Biochemist: The starting design is an antibody Fv against the symmetrical bis(5'-nucleosyl)-tetraphosphatase of an Acholeplasmataceae bacterium.

Target: MDYKVLMLKKLRSYPKRINHTLNVLERALELGKLYNASLEVLEVASLLHDITKYHTKEEHLNLVKDESILKCYDESLHHSISAYYYAKEIGIKDAKILEAIRYHIWGKVEMNLETMILVVSDYTEKDRKFKEAKTAYKIAKEDIVKGYLYIMEKTMEYLIKNNINPHKEQIKVYNYYKEKCKGEIDARKNS

Starting Fv: VH: EVQLVESGGDLVKPGGSLKLSCAASRFTFSSYAMSWVRQTPDKRLEWVATILSKGGSIYYPDSVKGRFTISRDNAKNTLYLQMSSLRSEDTAMYYCARREGYIYGYWGQGTSVTVSS VL: DVVMTQTPLSLPVSLGDQASISCRSSQSLEDILGDDILHWYLQKPGQSPKVLMYKADNRASGVSDRFSGSGSGTDFTLKISRVEAEDLGVYFCSQTAYEPRTFGAGTKLELK

This is the structural model for those sequences.
Amino acid sequence: MDYKVLMLKKLRSYPKRINHTLNVLERALELGKLYNASLEVLEVASLLHDITKYHTKEEHLNLVKDESILKCYDESLHHSISAYYYAKEIGIKDAKILEAIRYHIWGKVEMNLETMILVVSDYTEKDRKFKEAKTAYKIAKEDIVKGYLYIMEKTMEYLIKNNINPHKEQIKVYNYYKEKCKGEIDARKNS
Amino acid sequence: EVQLVESGGDLVKPGGSLKLSCAASRFTFSSYAMSWVRQTPDKRLEWVATILSKGGSIYYPDSVKGRFTISRDNAKNTLYLQMSSLRSEDTAMYYCARREGYIYGYWGQGTSVTVSS
Amino acid sequence: DVVMTQTPLSLPVSLGDQASISCRSSQSLEDILGDDILHWYLQKPGQSPKVLMYKADNRASGVSDRFSGSGSGTDFTLKISRVEAEDLGVYFCSQTAYEPRTFGAGTKLELK
């Protein structure tokens, strides 16, 4: 299946979203080469990550089939969940592709490298207008985990500034990688 | 249901002062950011002030900065707006609003302020 | 400040019509989370404003599915599939991506 053609057809009414998707793909392939990740996984996951972005609440529910799953998340996160089910319905079975699509907003504990690259690429694609995107990209080229942590810190600060509590899962994933990075620094000091 | 009741609106002369109150009930007031939003006579809406639930962060547009002070008393479930150096362009219906993240999720009925010489 | 431009300012309709209201911002409303931070409020006659839509296309609790929002970046649309009497009033778009938070001038939805 040609997933680029599929994305162009599904998002045909949203040219800015098409441009974003192609820019995410470009960034994901760049970082994928740098970190020796699967380019095939990144290509498909990038093309499909926002495929259901403009679905109505009913269209999300028709894909997910379980309202209790959607009720656990803010509506702005529903497209990552419904895109996962959409990818399964069109026949994608690769666990790395499915994980990257499902968790592209903030990742998960023990995420695949490709998932982390997609999270970073979504935030840092070349047409992002906010300065934190440029800073995150610079950091991520040197250390993907530090780039990811920077992104999570900045997005959680933004949410708190707007009197919105970050989701408990986002906090959990951030703390996991923050402690892992701290432990590696401490191990180097002791050796 | 969330209840917000504004009071203290009055007719005042330019250069005068006025303190508005908003009594909040039927929710945990101390957990929410609160805002004042005004509607001018031409029906335009303008954000006036925001205070976060912890009370430490306060925001104003340049149009009122230095003249208006937002405050809250979480023990009394009350939001305040102290207005000074009032101008004719401050004439408006003043609404108290409970923030729901990005939005003004609940609004009171408003209290009318008229600044006229 | 971000200028929010609504068109039309007055929209005469018959009950049952489809209605469409446009909101354009002077700069992109995409935030650092990638969301379009554009909201819609309805003020019925004699009432305070009430939230109708948030983040462009999300309906507030209790809002009829006759309302839908679309758009991204700088151009946004609110649609009503079948206008009912309870929908009459003034519709405001609002942005909260930038300080100061700003509103459009409003669109009055009224009977012909």
């Amino acid at each position: 299946m040609d997933y680029k053609v599929l994305m162009l057809k599904k998002l045909r009414s949203y040219p800015k979203r098409i441009n974003h998707t192609l820019n995410v793909l470009e960034r994901a392939l760049e970082l994928g080469k740098l970190y020796n990740a699967s380019l095939e996984v990144l290509e498909v996951a990038s093309l499909l990550h926002d495929i259901t972005k403009y679905h109505t609440k009913e269209e999300h529910l028709n894909l997910v089939k379980d309202e209790s799953i959607l009720k656990c998340y803010d509506e702005s996160l529903h497209h990552s969940i419904s895109a996962y089910y959409y990818a399964k319905e069109i026949g994608i079975k690769d666990a790395k592709i499915l994980e990257a699509i499902r968790y592209h907003i903030w990742g998960k504990v023990e995420m695949n490298l490709e998932t982390m690259i997609l999270v970073v690429s979504d935030y840092t694609e070349k047409d992002r207008k906010f300065k934190e995107a440029k800073t995150a990209y610079k950091i991520a080229k040197e250390d993907i985990v530090k780039g990811y942590l920077y992104i999570m810190e900045k997005t959680m600060e933004y949410l708190i500034k707007n009197n919105i509590n970050p989701h408990k899962e986002q906090i959990k994933v951030y703390n996991y990688y923050k402690e892992k990075c701290k432990g590696e620094i401490d191990a180097r000091k002791n050796s | 249901e969330v209840q917000l009741v504004e009071s203290g609106g009055d007719l005042v002369k330019p250069g005068g002062s006025l303190k508005l109150s908003c009594a909040a009930s039927r929710f945990t007031f101390s957990s929410y950011a609160m805002s004042w939003v005004r509607q001018t006579p031409d029906k335009r809406l303008e954000w006036v002030a925001t205070i976060l639930s912890k009370g430490g962060s306060i925001y104003y547009p340049d149009s009122v900065k230095g003249r208006f002070t937002i405050s809250r008393d979480n023990a009394k479930n009350t939001l305040y707006l102290q207005m000074s150096s009032l101008r004719s362009e401050d004439t408006a219906m003043y609404y108290c609003a409970r923030r729901e993240g990005y939005i003004y999720g609940y609004w009171g009925q408003g209290t009318s302020v008229t600044v006229s010489s | 400040d971000v200028v929010m431009t609504q068109t039309p300012l007055s929209l005469p309709v018959s009950l049952g019509d489809q209605a469409s209201i446009s909101c354009r911002s002077s700069q992109s409303l995409e935030d650092i989370l990638g969301d379009d931070i554009l909201h819609w409020y309805l003020q019925k006659p004699g009432q305070s404003p009430k939230v109708l839509m948030y983040k462009a296309d999300n309906r507030a609790s209790g809002v009829s599915d006759r309302f839908s929002g679309s758009g991204s970046g700088t151009d946004f649309t609110l649609k009503i599939s079948r206008v009912e009497a309870e929908d009459l009033g003034v519709y405001f778009c609002s942005q909260t991506a930038y300080e100061p938070r700003t509103f459009g001038a409003g669109t009055k939805l009224e009977l012909k």

Numbering runs sequentially along each chain. How does the antibody sit?

Structural biologist: Every structure and outcome here is computed, and none is measured. CDR-L1 lies against a target helix and a nearby loop. Light D31 hydrogen-bonds to target Y158, light I32 rests against F130 and Y158, and light L33 against T155, Y158 and L159. Light E30 forms a salt bridge with R128. Around the helix's end, heavy Y102 meets target Y158, N162 and I164, and heavy A33 meets N163.

Biochemist: What does heavy A33S + light I32L do to those contacts with target N163, F130 and Y158?

Structural biologist: Predicted affinity decreases, and the mutant has no reliable binding pose. An added hydroxyl or a shifted branch might spoil a close fit, but I can't separate the two.

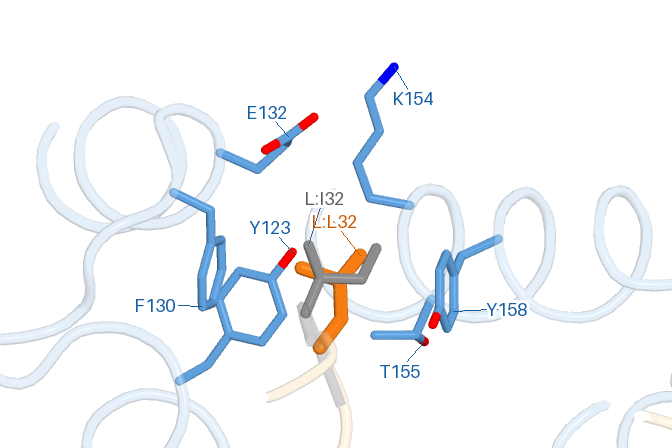
Light I32L near target F130 and Y158, with the old side chain gray, the new one orange and target residues blue. Here and below, any dashes link polar atoms that lie close in one sampled model; the text follows the consensus of the predictions, so the two can differ.

Biochemist: And heavy S31G + A33G, in CDR-H1? The serine grazes target N163, and the alanine sits against it.

Structural biologist: The calculation disfavors the pair and cannot place the antibody with confidence. Two glycines may remove useful surface and loosen the loop.

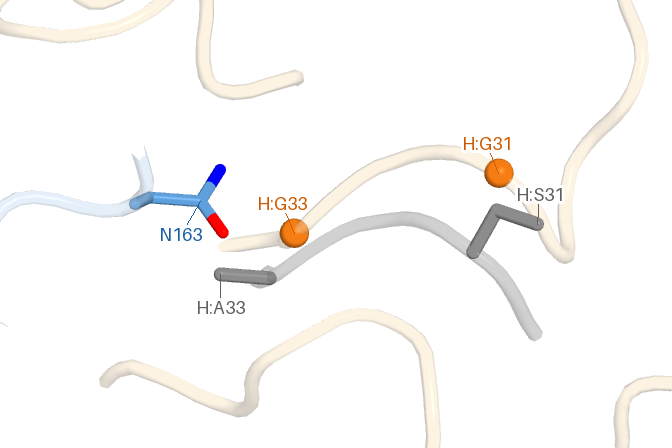
Heavy S31G and A33G beside target N163.

Biochemist: Next is heavy L52Y + light I37L. The leucine brushes target K161 and N163, and the isoleucine just reaches Y158.

Structural biologist: Predicted affinity falls. The pose is uncertain, so crowding by the larger tyrosine is only a guess.

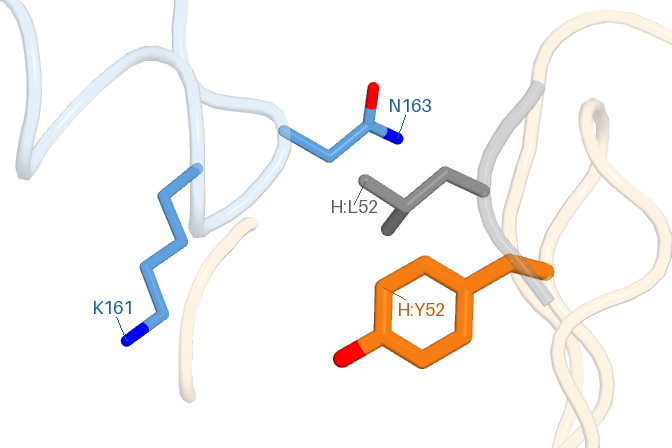
Heavy L52Y with target K161 and N163.

Biochemist: What about light L33V + N58Y? The leucine covers target T155, Y158 and L159, while the asparagine, in CDR-L2, has no lasting contact.

Structural biologist: This mutant is disfavored too, without a dependable model of the complex. Valine may be too short to reach the helix, though the tyrosine could also be responsible.

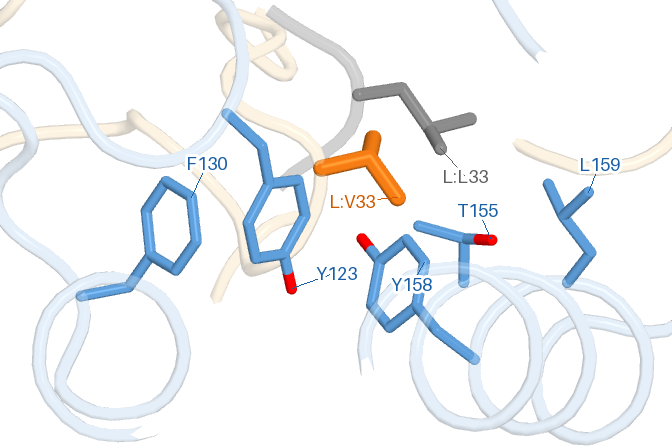
Light L33V near target T155, Y158 and L159.

Biochemist: Heavy G101P + light N58H changes that asparagine again, along with a CDR-H3 glycine that skims target N162 and I164.

Structural biologist: Predicted affinity decreases, and no convincing pose emerges. Proline might restrict the loop unhelpfully, but its effect isn't isolated.

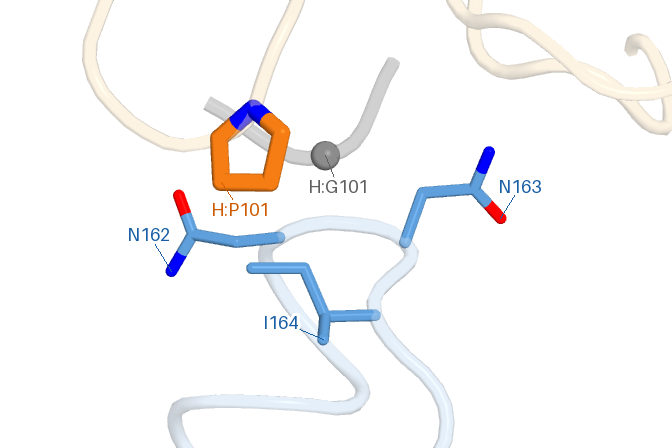
Heavy G101P with target N162, N163 and I164.

Biochemist: Heavy Y102F removes the hydroxyl from the ring lying against target Y158, N162 and I164. What follows?

Structural biologist: Predicted affinity increases, and this becomes the baseline. Phenylalanine keeps the same neighbors, and light R101 gains a hydrogen bond to target N162. I infer that the ring does the work, while the hydroxyl may cost more to bury than it repays.

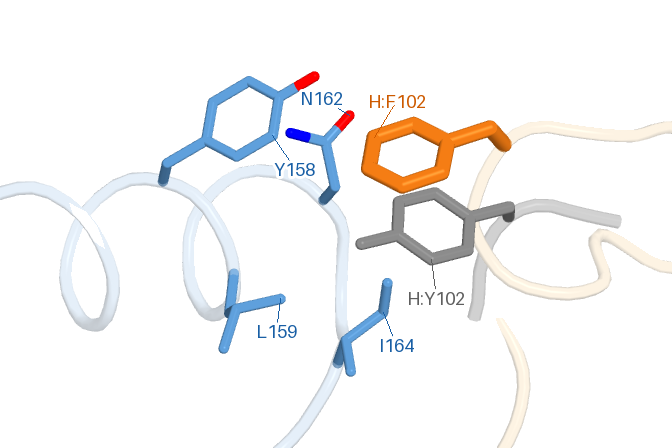
Heavy Y102F among target Y158, L159, N162 and I164.

Biochemist: On that baseline, take heavy S31T + light I32P. The serine is at the fringe of target N163, and the isoleucine is against F130 and Y158.

Structural biologist: The calculation disfavors it. Threonine stays marginal, proline keeps both aromatic partners and adds target Y123, and heavy Y59 reaches K161. Those gains don't explain the decline, although proline could strain CDR-L1.

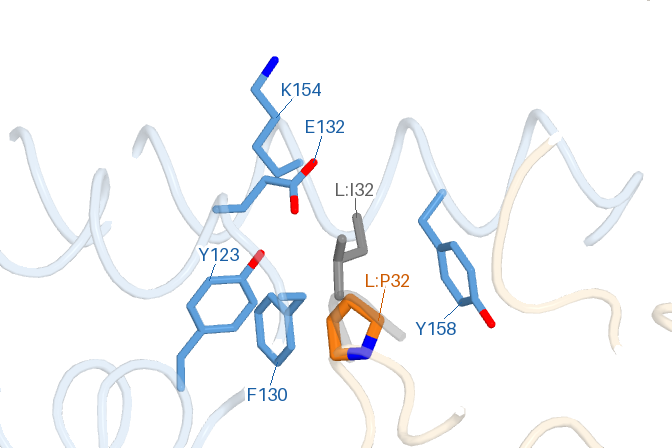
Light I32P near target Y123, F130 and Y158.

Biochemist: How about heavy A33Q alone, where the methyl group meets target N163?

Structural biologist: Predicted affinity drops. Glutamine still contacts N163, but the bond from light R101 to target N162 disappears. The longer side chain probably disturbs the fit around these asparagines.

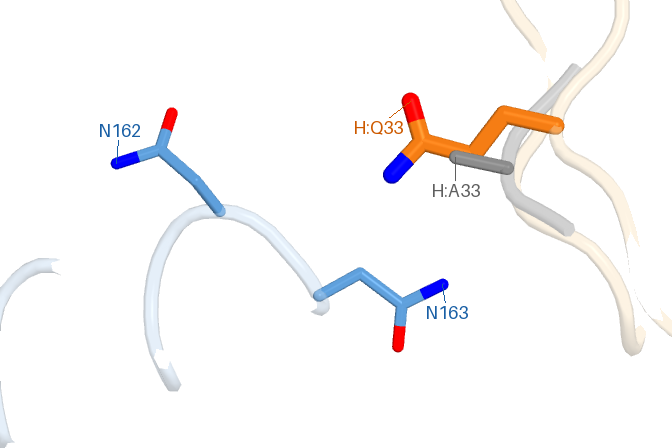
Heavy A33Q beside target N162 and N163.

Biochemist: And heavy L52T, at the CDR-H2 leucine that lightly touches target K161 and N163?

Structural biologist: It is disfavored by the calculation. Threonine settles against N163 but no longer reaches K161. Leucine may be better at covering the lysine's hydrocarbon stem.

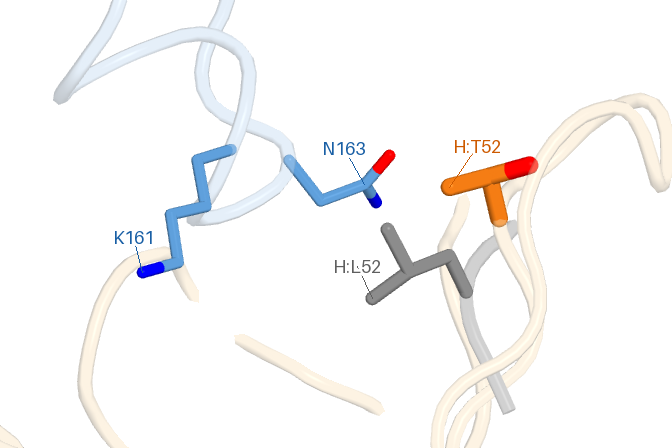
Heavy L52T with target K161 and N163.

Biochemist: Consider heavy G101T + light I32L. The glycine borders target N162 and I164, and the isoleucine leans on F130 and Y158.

Structural biologist: Predicted affinity decreases sharply, with no trustworthy pose. Both mutants containing light I32L lose ground, which hints that isoleucine's shape matters, though each carries another substitution.

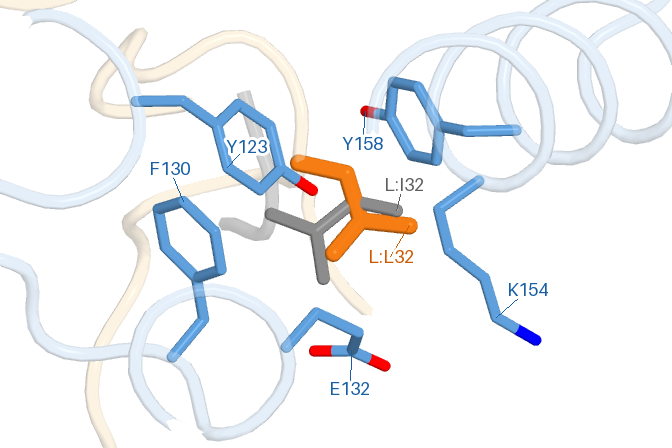
Light I32L near target Y123, F130 and Y158.

Biochemist: What of heavy R99Y + light D31M? The CDR-H3 arginine hardly reaches target N162, and the aspartate touches and hydrogen-bonds to Y158.

Structural biologist: Predicted affinity rises greatly, and both substitutions join the baseline. Tyrosine lies against N162 and hydrogen-bonds to it, while methionine contacts Y158 without a hydrogen bond. The heavy S31 backbone now bonds to target N163, and light I32 adds Y123 and T155. Light L33 loses T155, and light R101 loses its bond to N162.

Biochemist: Why might that exchange pay?

Structural biologist: Methionine can cover an aromatic ring without the cost of stripping water from a charge, and tyrosine offers the asparagine both a surface and a polar partner. Either or both could account for the gain.

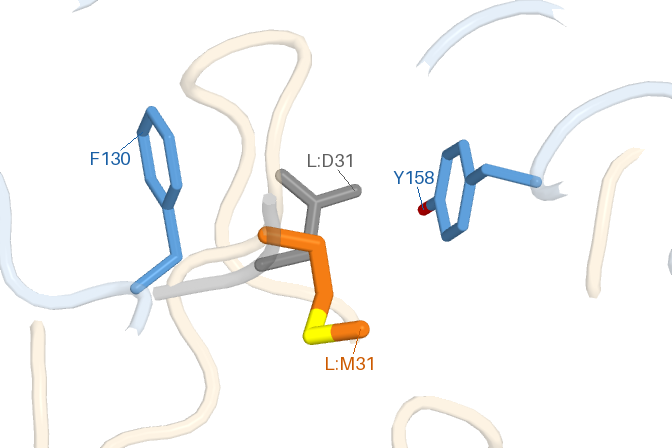
Light D31M beside target F130 and Y158.

Biochemist: Next, heavy G101N + I103G. The glycine now just grazes target I164, and the isoleucine has no steady partner on the target.

Structural biologist: The calculation favors this mutant, making it the baseline. Neither new residue holds a target contact, so the contacts offer no explanation. The pair may change how CDR-H3 presents heavy Y99 and F102.

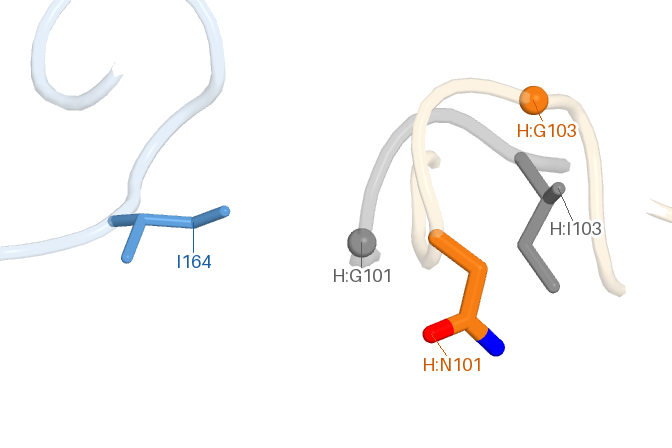
Heavy G101N and I103G with target I164.

Biochemist: And light M31N + D35E? The methionine lies on target Y158, and the aspartate makes no persistent contact.

Structural biologist: There is a large decrease in predicted affinity. Asparagine touches Y158 and restores a hydrogen bond to it, while glutamate finds no partner. However, heavy Y99 loses its close fit against target N162, and light I32 loses Y123. The new bond apparently cannot make up for looser packing.

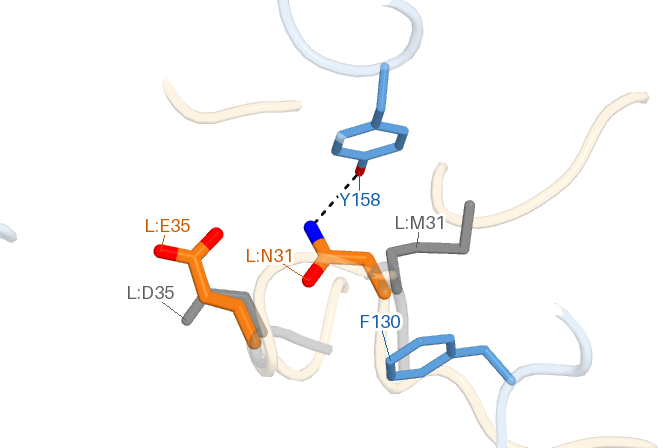
Light M31N and D35E with target F130 and Y158.

Biochemist: What happens with light M31N + I32P? The methionine is on target Y158, and the isoleucine now touches Y123, F130, E132, K154, T155 and Y158.

Structural biologist: The calculation strongly disfavors it. Asparagine again bonds to Y158. Proline makes a backbone hydrogen bond to Y123 and keeps F130, E132 and Y158, but gives up K154 and T155. Light E30 gains a salt bridge to target R128, while light E99 loses one to K161. Both steep declines with M31N suggest that light position 31 prefers a nonpolar side chain, though neither isolates it.

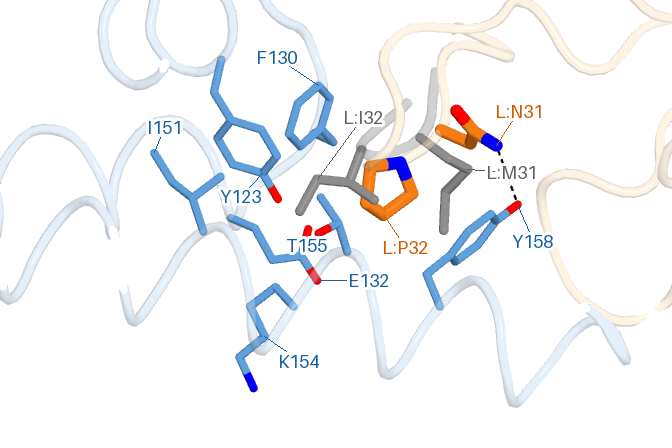
Light M31N and I32P near target Y123, F130, K154, T155 and Y158.

Biochemist: Heavy G55P alters a CDR-H2 glycine with no stable target contact. How does it compare?

Structural biologist: Predicted affinity is essentially unchanged, so the baseline stays. Proline makes no contact either. The salt bridge from light E99 to target K161 disappears, suggesting that it contributes little.

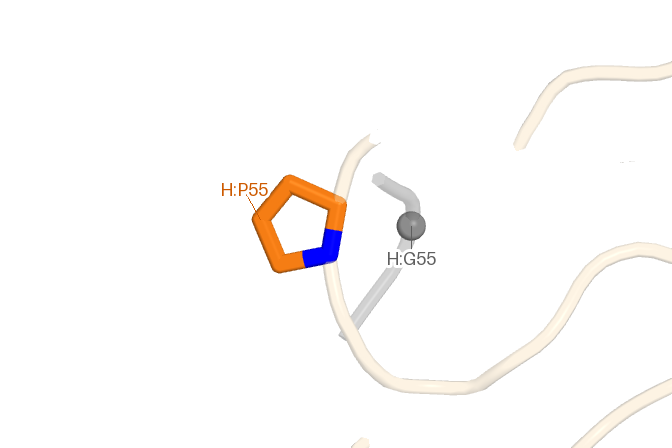
Heavy G55P, with no target residue close enough to draw.

Biochemist: And heavy S31T + S57T? The first serine bonds to target N163 through its backbone, and the second has no regular contact.

Structural biologist: The calculation finds little difference, and neither is kept. Heavy T31 preserves the bond, as expected of a backbone interaction, and T57 stays free of the target.

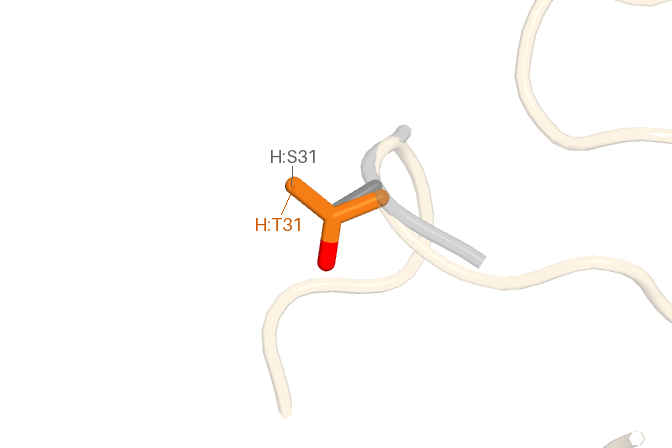
Heavy S31T, with no target residue drawn.

Biochemist: Which design is best overall?

Structural biologist: The one carrying heavy R99Y + G101N + Y102F + I103G and light D31M. Its predicted affinity is far above the starting design's, and its interface is modelled with confidence.

Final Fv: VH: EVQLVESGGDLVKPGGSLKLSCAASRFTFSSYAMSWVRQTPDKRLEWVATILSKGGSIYYPDSVKGRFTISRDNAKNTLYLQMSSLRSEDTAMYYCARYENFGYGYWGQGTSVTVSS VL: DVVMTQTPLSLPVSLGDQASISCRSSQSLEMILGDDILHWYLQKPGQSPKVLMYKADNRASGVSDRFSGSGSGTDFTLKISRVEAEDLGVYFCSQTAYEPRTFGAGTKLELK

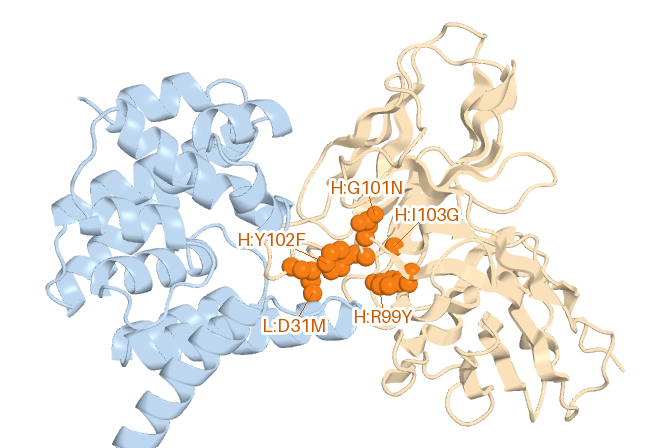
The final complex, with the target pale blue, the binder pale orange and the side chains that differ from the start as orange spheres.

Biochemist: So what does this target want from a binder?

Structural biologist: The predictions favor nonpolar cover around target Y158, supplied by light M31, I32 and L33 and the plain aromatic ring of heavy F102. Light I32 also spans the patch around target Y123, F130 and T155, while light S28 and E30 meet the loop at K129.

At the helix's end, they favor hydrogen bonds with a snug fit. Heavy Y99 engages target N162, and heavy S53 and the S31 backbone bond to N163. Heavy A33 is best kept small, and heavy L52 long enough to join Y59 against target K161.

They argue against glutamine at heavy 33 and threonine at heavy 52. From paired substitutions, and so less certainly, they also disfavor leucine or proline at light 32, and trading the methionine at light 31 for a polar side chain just to gain a hydrogen bond.